A nanobody against a large polyvalent protein-associated domain

The target was the large polyvalent protein-associated domain-containing protein from a Spirochaetales bacterium.

Target sequence: MNIKHKAYIINNSAYLYLLDFEDNYDYTFYTDNYLVMDTGRIAKEQYSFDEALSEVLKKHYLKPENIVALSAEGTQELINHVDDYELVNIL

Starting nanobody, numbered sequentially along its chain: QVQLVESGGGLVQAGGSLRLSCAASGYTEGYNIWGWFRQAPGKEREGVAAMSLNRGKTLYADSVKGRFTISRDKGKNTVYLQMDSLKPEDTATYYCAAIRPGMPSEESYQWGQGTQVTVSS

Modelled complex:
Amino acid sequence: MNIKHKAYIINNSAYLYLLDFEDNYDYTFYTDNYLVMDTGRIAKEQYSFDEALSEVLKKHYLKPENIVALSAEGTQELINHVDDYELVNIL
Amino acid sequence: QVQLVESGGGLVQAGGSLRLSCAASGYTEGYNIWGWFRQAPGKEREGVAAMSLNRGKTLYADSVKGRFTISRDKGKNTVYLQMDSLKPEDTATYYCAAIRPGMPSEESYQWGQGTQVTVSS
């Protein structure tokens, strides 16, 4: 099973998004208004996807019970909102 | 990472048309927004047109609305800028950009090398 990207809602408000990108899992935390709070990378050489998620949660003082995985549709909806926000800011 | 190659620039008389192409190769995942930018000598690079690939939403700078159209060809990983009713003030180097939304600016943009558009009066 090869997951390209996955989003999680954090405490029913903020979001965590992970993207399988080249040699890394790139992560981004978003506010409920789709603004970037934090970003980072976890090397795929050393970590599986699940291990990367665990490291990101640990680093941000979060536990598994603080997050709920979004569906594939929910993940795409988050990214569509992020894309719309960025599109307006480009011009 | 993604590599971008622009083509289609050239010299054209005012009122004429050109179609720019931006062909993408390499790793395209996460580059959800594609845009055209331009830079005239002595000026800062400015956004001209952009589109969201997932939803097909487009935006244009006021100076080009109604004259320029951004579009894409999914099958070829190619984005186009149709430029009609060209004016001398459209003279610039035109750059394609692929953008990963939500990343810091240095890593969010990948740029082509540019193609020159010169509009003579």
């Amino acid at each position: 099973m090869n997951i390209k990207h996955k989003a999680y809602i954090i405490n029913n408000s903020a979001y965590l998004y992970l993207l399988d990108f080249e040699d890394n899992y790139d992560y981004t935390f978003y506010t409920d208004n789709y603004l970037v709070m934090d970003t980072g990378r976890i090397a795929k050489e050393q970590y599986s996807f699940d291990e990367a998620l665990s490291e990101v949660l640990k680093k941000h003082y979060l536990k598994p019970e603080n997050i709920v995985a979004l569906s594939a549709e929910g993940t795409q909806e988050l990214i569509n909102h992020v894309d719309d926000y960025e599109l307006v800011n480009i011009l | 990472q993604v590599q971008l190659v622009e083509s289609g620039g050239g010299l054209v008389q005012a009122g004429g048309s050109l179609r720019l192409s931006c062909a993408a190769s390499g790793y395209t995942e996460g580059y959800n927004i594609w845009g055209w930018f331009r830079q005239a000598p002595g000026k800062e690079r400015e956004g001209v047109a952009a589109m969201s690939l997932n939803r097909g939403k487009t935006l244009y700078a006021d100076s080009v609305k109604g004259r320029f159209t951004i579009s894409r060809d999914k099958g070829k990983n190619t984005v186009y800028l149709q430029m009609d009713s060209l004016k001398p003030e459209d003279t610039a180097t035109y750059y394609c950009a692929a953008i990963r939304p939500g990343m810091p600016s240095e890593e969010s943009y990948q740029w082509g090398q540019g193609t020159q558009v010169t509009v003579s009066s």

Nothing was tested at the bench; all structures and effects on binding are a model's predictions.

Step 1. The binder received Y31D and I33F in CDR1 and K57A in CDR2. The predicted verdict was a greatly impaired binder. Y31 had rested against target F21, I33 against target D83, E86, L87 and I90, and K57 against target L87. The variant could not be placed reliably, so the loss could not be traced to any one contact.

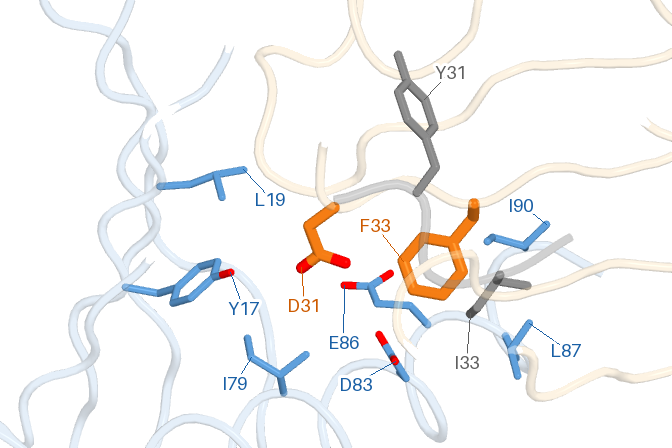
Binder I33F and Y31D with target F21's neighbor L19 and target D83, E86, L87 and I90; old side chains are gray, new ones orange and target residues blue. In every panel, a dashed line is a polar contact in that particular model; the discussion ignores those that don't recur across predictions.

Step 2. For the binder carrying N54D and R55G in CDR2, predicted association was disfavored relative to the working design. N54 had hydrogen-bonded to target D83, while R55 had leaned on target N80 and formed a salt bridge with D84. The replacements only grazed the target. Adding an acid and removing a base probably both suited this acidic helix poorly.

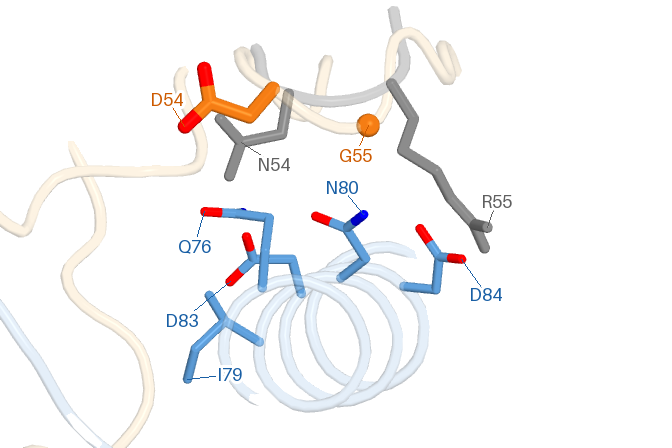
Binder N54D and R55G near target Q76, N80, D83 and D84.

Step 3. N54S in CDR2 and I99M in CDR3 yielded a binder expected to grip about as firmly as the working design. Serine kept the hydrogen bond to target D83 and also met N80, suggesting that a small neutral donor sufficed here. M99 lay against target E86, whereas I99 had touched I90. Neither mutation was kept.

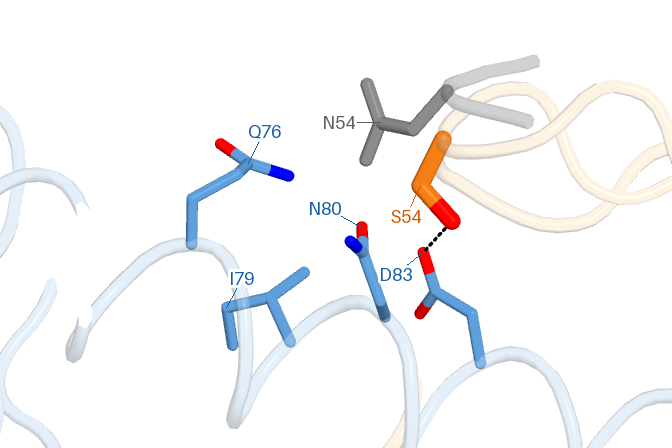
Binder N54S beside target N80 and D83.

Step 4. The form with Y31N in CDR1 and Y109N in CDR3 was modelled to hold the target less tightly. Y31 had lain against target F21 and Y109 had skimmed target I90, but neither asparagine made a lasting contact. Binder I33 also lost target I90. The missing ring-to-ring contact at position 31 was a plausible cause, though it was not isolated.

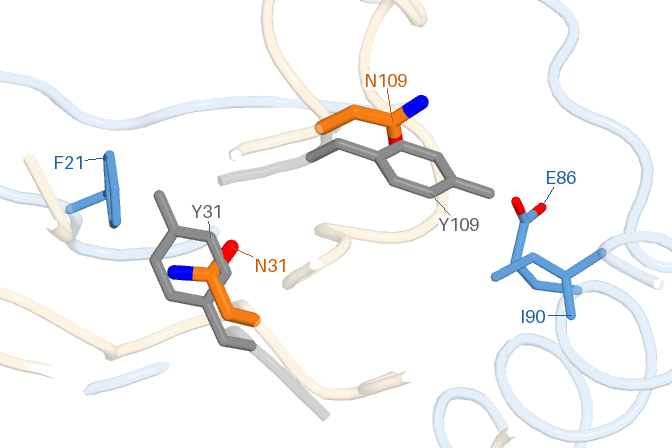
Binder Y31N and Y109N with target F21, E86 and I90.

Step 5. Within CDR2, S52L and N54L decreased the predicted affinity. L52 settled against target D83 and L87, which serine had scarcely reached, and new contacts formed elsewhere. Leucine at 54, however, could not hydrogen-bond to target D83 and found no stable partner. The added contacts apparently did not repay the loss of that polar bond.

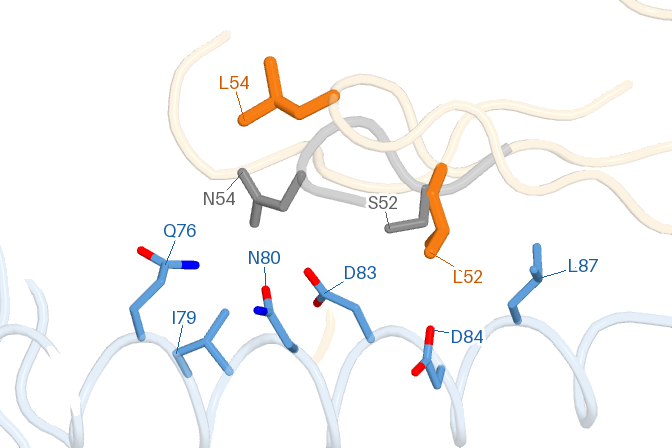
Binder S52L and N54L along target N80, D83 and L87.

Step 6. Checked in silico, N32E in CDR1 with P101R and E107R in CDR3 looked like a downgrade. R101 traded proline's contacts with target D83 and E86 for a salt bridge to D83 and contacts with Y17, I79 and V82. But E32 put a like charge beside target D83, both N32's and N54's hydrogen bonds to it disappeared, and R107 lost the bridge to target R41. The unfavorable charges may have outweighed the gains.

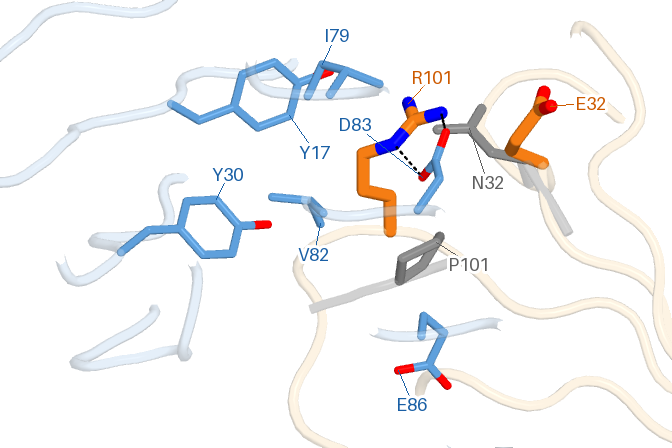
Binder P101R and N32E among target Y17, I79, V82 and D83.

Step 7. The next variant combined K57T in CDR2 with P104Y in CDR3. The computed verdict was a roughly equivalent binder. Threonine preserved lysine's contact with target L87. Y104 hydrogen-bonded to target D38 and pressed against T39, which proline had only brushed. These additions brought no clear benefit, and the starting sequence remained the working design.

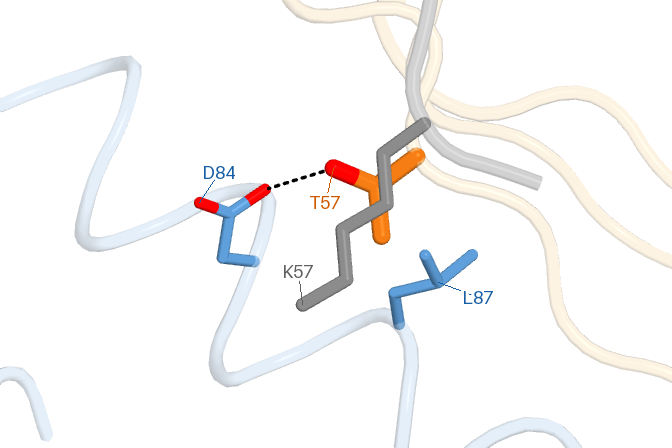
Binder K57T next to target D84 and L87.

Step 8. With Y27F and N32K in CDR1, predicted association was strongly disfavored. Binder Y27 had touched target F21 and E22 and hydrogen-bonded to the D20 backbone, while N32 had bonded to target D83. No dependable complex emerged. Lysine might seem a natural partner for aspartate, but any benefit was hidden, and its effect could not be separated from removing the tyrosine hydroxyl.

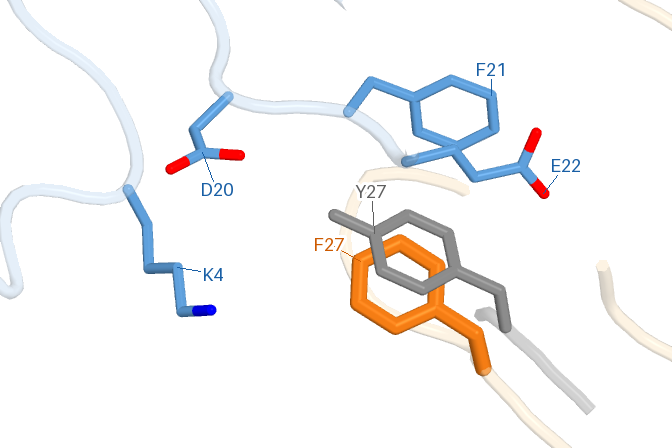
Binder Y27F beside target D20, F21 and E22.

Step 9. Y31W and N32D in CDR1, with S52R in CDR2, yielded a binder predicted to grip less firmly. R52 formed salt bridges with target D83 and E86, but the binder shifted. W31 did not retain target F21, D32 left target D83 and merely grazed T39, and binder Q1 and Y27 lost their hydrogen bonds. The new bridges seemed to come at the expense of existing anchors.

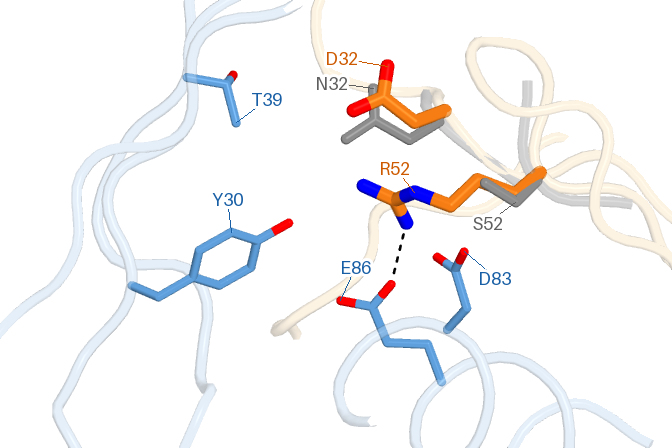
Binder S52R and N32D with target T39, D83 and E86, the old binder laid onto the new pose.

Step 10. The form bearing R55Y and L59W in CDR2 and E107D in CDR3 was expected to bind far less tightly. R55 and E107 had formed salt bridges with target D84 and R41 respectively, and L59 had fitted against target L87, V88 and L91. The variant's position was too uncertain to interpret. A lost charge pair or crowding by tryptophan could have contributed.

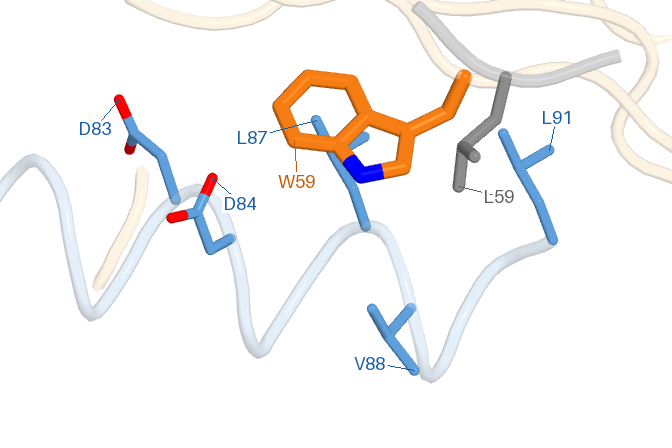
Binder L59W at target L87, V88 and L91.

Step 11. Within CDR3, E107D and Y109S increased the predicted affinity. Neither new residue touched the target consistently, so the bridge to target R41 and the light contact with I90 lapsed. Elsewhere, binder M103 reached target D26, the G102 backbone bonded to target T28, and A50 replaced I33 against target I90. The benefit may have been indirect; the contacts did not clearly explain it. Both mutations entered the working design.

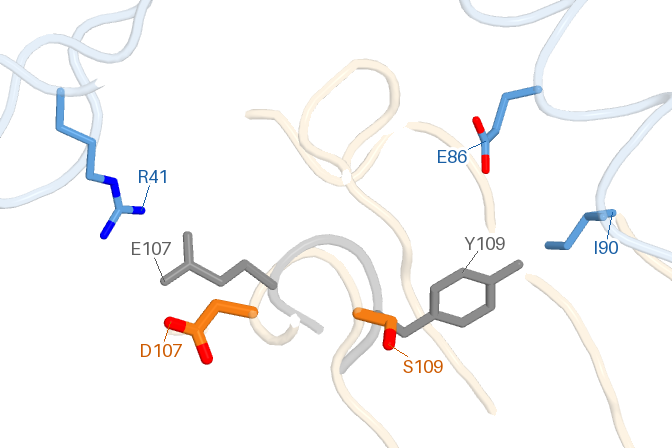
Binder E107D and Y109S with target R41, E86 and I90.

Step 12. Modelled together, I33Y in CDR1 with A50R and K57Y in CDR2 looked like a severe downgrade. In the working design, I33 met target D83, E86 and L87, A50 met target I90, and K57 now paired with target D84. No trustworthy arrangement was found. Three bulky replacements may have overcrowded the helix face, echoing the aromatic at position 33 in step 1.

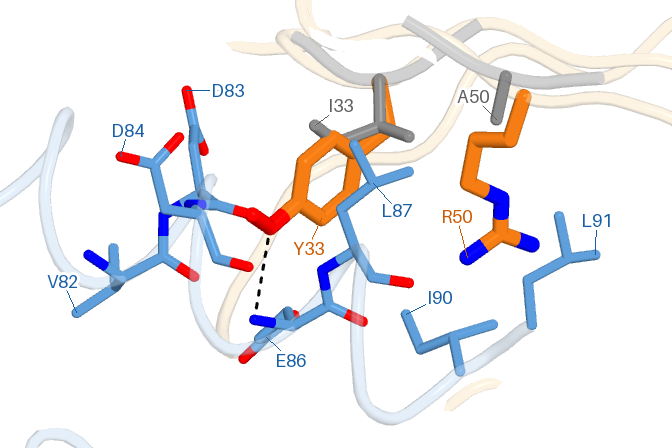
Binder I33Y and A50R facing target D83, E86, L87 and I90.

Step 13. G30S in CDR1 was paired with G102L in CDR3. The predicted verdict was a much poorer binder. S30, like glycine, made only glancing contact. L102 kept the backbone bond to target T28 and added contacts with Y17, Y30, I79 and V82, while binder Y27 lost its bond to target D20. Filling this hydrophobic patch may have displaced other parts of the binder.

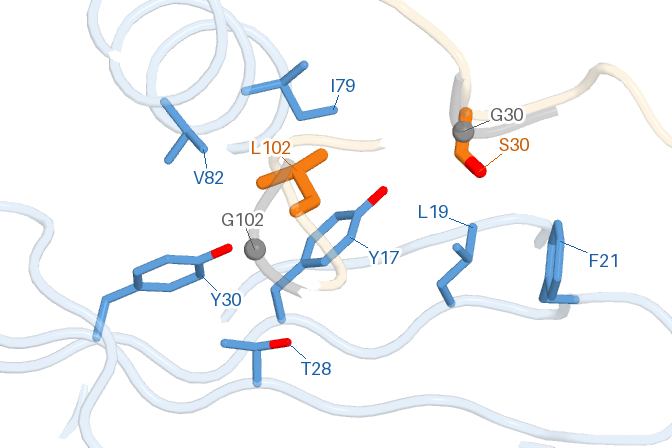
Binder G102L and G30S with target Y17, L19, T28, Y30, I79 and V82.

Step 14. For the binder carrying Y27V in CDR1 and G102Y in CDR3, computed association was far less favorable. Valine gave up the bond to target D20 and hardly reached F21. Y102 met target Y17 and I79 and kept the T28 bond, but binder Y31 lost target F21 and R100 lost its bridge to target D26. Again, bulk at 102 accompanied losses elsewhere, although Y27V could also have caused them.

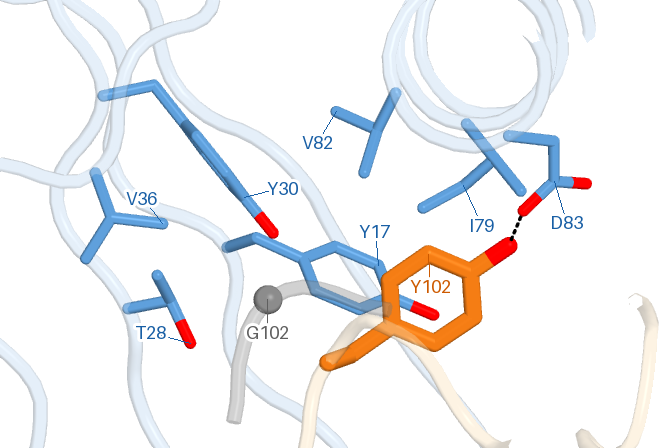
Binder G102Y among target Y17, T28 and I79.

Step 15. S52R and N54D in CDR2, with R100K in CDR3, yielded a binder expected to grip far less firmly. S52 had skimmed target D83 and L87, N54 had bonded to D83, and R100 had touched target F21 and paired with D26. Lysine conserved the charge, but without a credible complex its adequacy could not be judged.

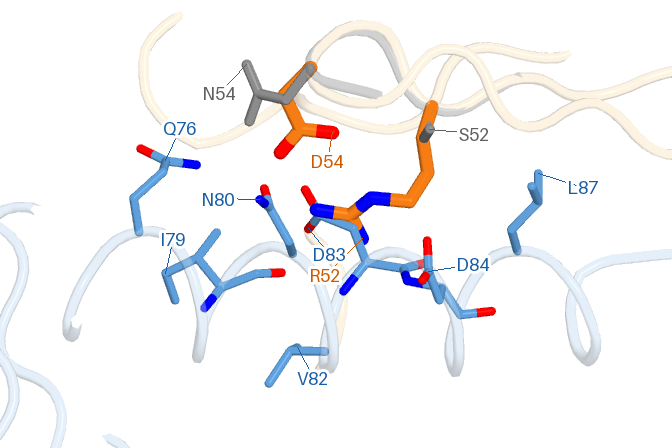
Binder N54D and S52R near target N80, D83 and L87, the variant laid onto the earlier design's pose.

Step 16. The form with N32D in CDR1, N54D in CDR2 and M103E in CDR3 was predicted to hold less tightly. Both hydrogen bonds to target D83 vanished, and D32 sat close to its like charge. E103 abandoned methionine's contacts with target D26 and T39. Repulsion was a likely explanation, since each new acid replaced a residue touching a target aspartate.

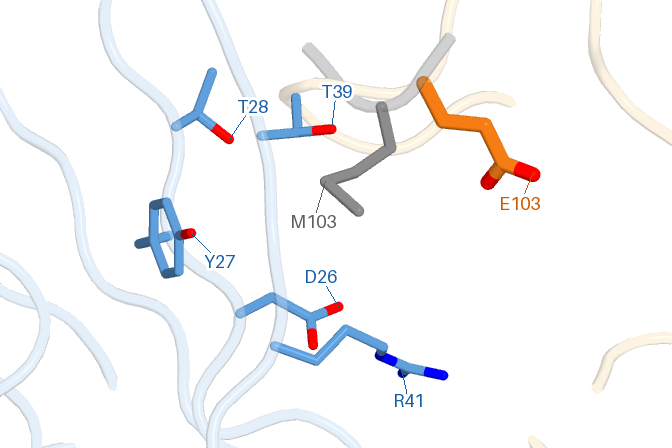
Binder M103E near target D26, T39 and R41.

Step 17. G30A and Y31F in CDR1, with M103F in CDR3, raised the modelled affinity. A30 still only brushed target L19, and F31 kept the contact with target F21 without a hydroxyl. F103 extended methionine's reach from target D26 and T39 to G40 and R41. A flat ring plausibly covered this strand surface better, though no mutation was tested alone. All three joined the working design.

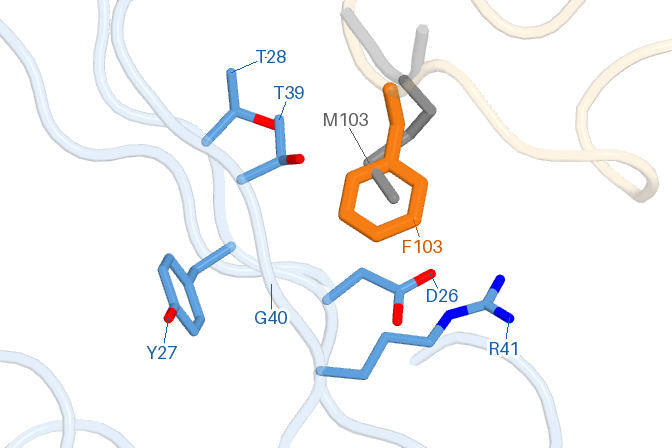
Binder M103F against target D26, T39, G40 and R41.

Step 18. In simulation, S52I in CDR2 with R100N in CDR3 looked like a major downgrade. I52 made fuller contact with target D83 and L87, but N100 kept neither arginine's bridge to target D26 nor its contact with F21. The binder moved, and Y27 and N54 lost their hydrogen bonds. Loss of the arginine anchor, crowding at 52, or both probably unseated it.

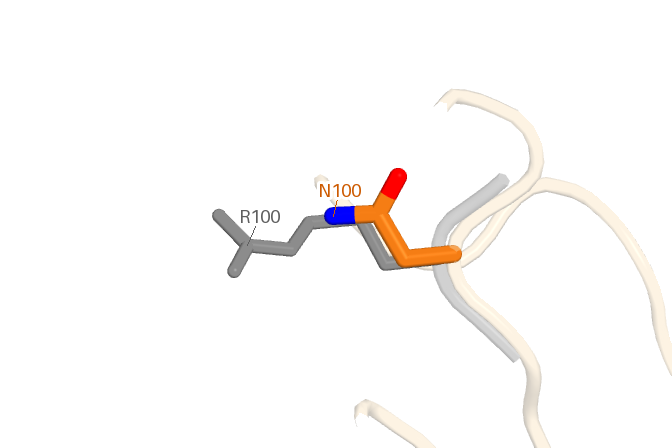
Binder R100N, with the old binder laid onto the new pose and no target residue close enough to draw.

The best design was that of step 17, carrying G30A, Y31F, M103F, E107D and Y109S. It was predicted to bind far better than the start, with moderate confidence in its interface.

Final sequence: QVQLVESGGGLVQAGGSLRLSCAASGYTEAFNIWGWFRQAPGKEREGVAAMSLNRGKTLYADSVKGRFTISRDKGKNTVYLQMDSLKPEDTATYYCAAIRPGFPSEDSSQWGQGTQVTVSS

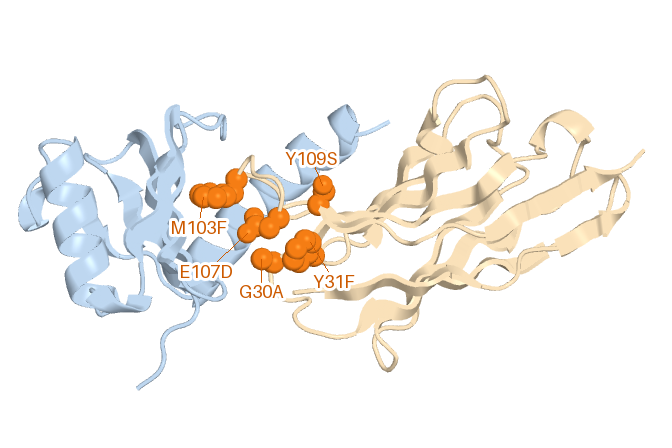
The final complex, with the target pale blue, the binder pale orange and side chains that differ from the start as orange spheres.

The predictions favored a binder spanning the target's helical face and neighboring strands. On the helical side, they favored neutral hydrogen-bond donors at binder 32 and 54 for target D83, a positive charge at 55 for target D84, and aliphatic side chains at 33, 59 and 99 for the surface around target L87, V88, I90 and L91.

On the strand side, they favored binder Y27 for the target D20 backbone, tyrosine or phenylalanine at 31 for target F21, arginine at 100 for target D26, and phenylalanine at 103 over target T39 to R41. Glycine at 102 supplied a backbone bond to target T28 without bulk. Binder D107 paired with target R41 in the final model, though not consistently in earlier ones.

The predictions disfavored acids at binder 32, 54 and 103, aromatics at 33, and large side chains at 52 and 102, even where these added contacts. Because every step changed several residues, these preferences remain inferences from combinations.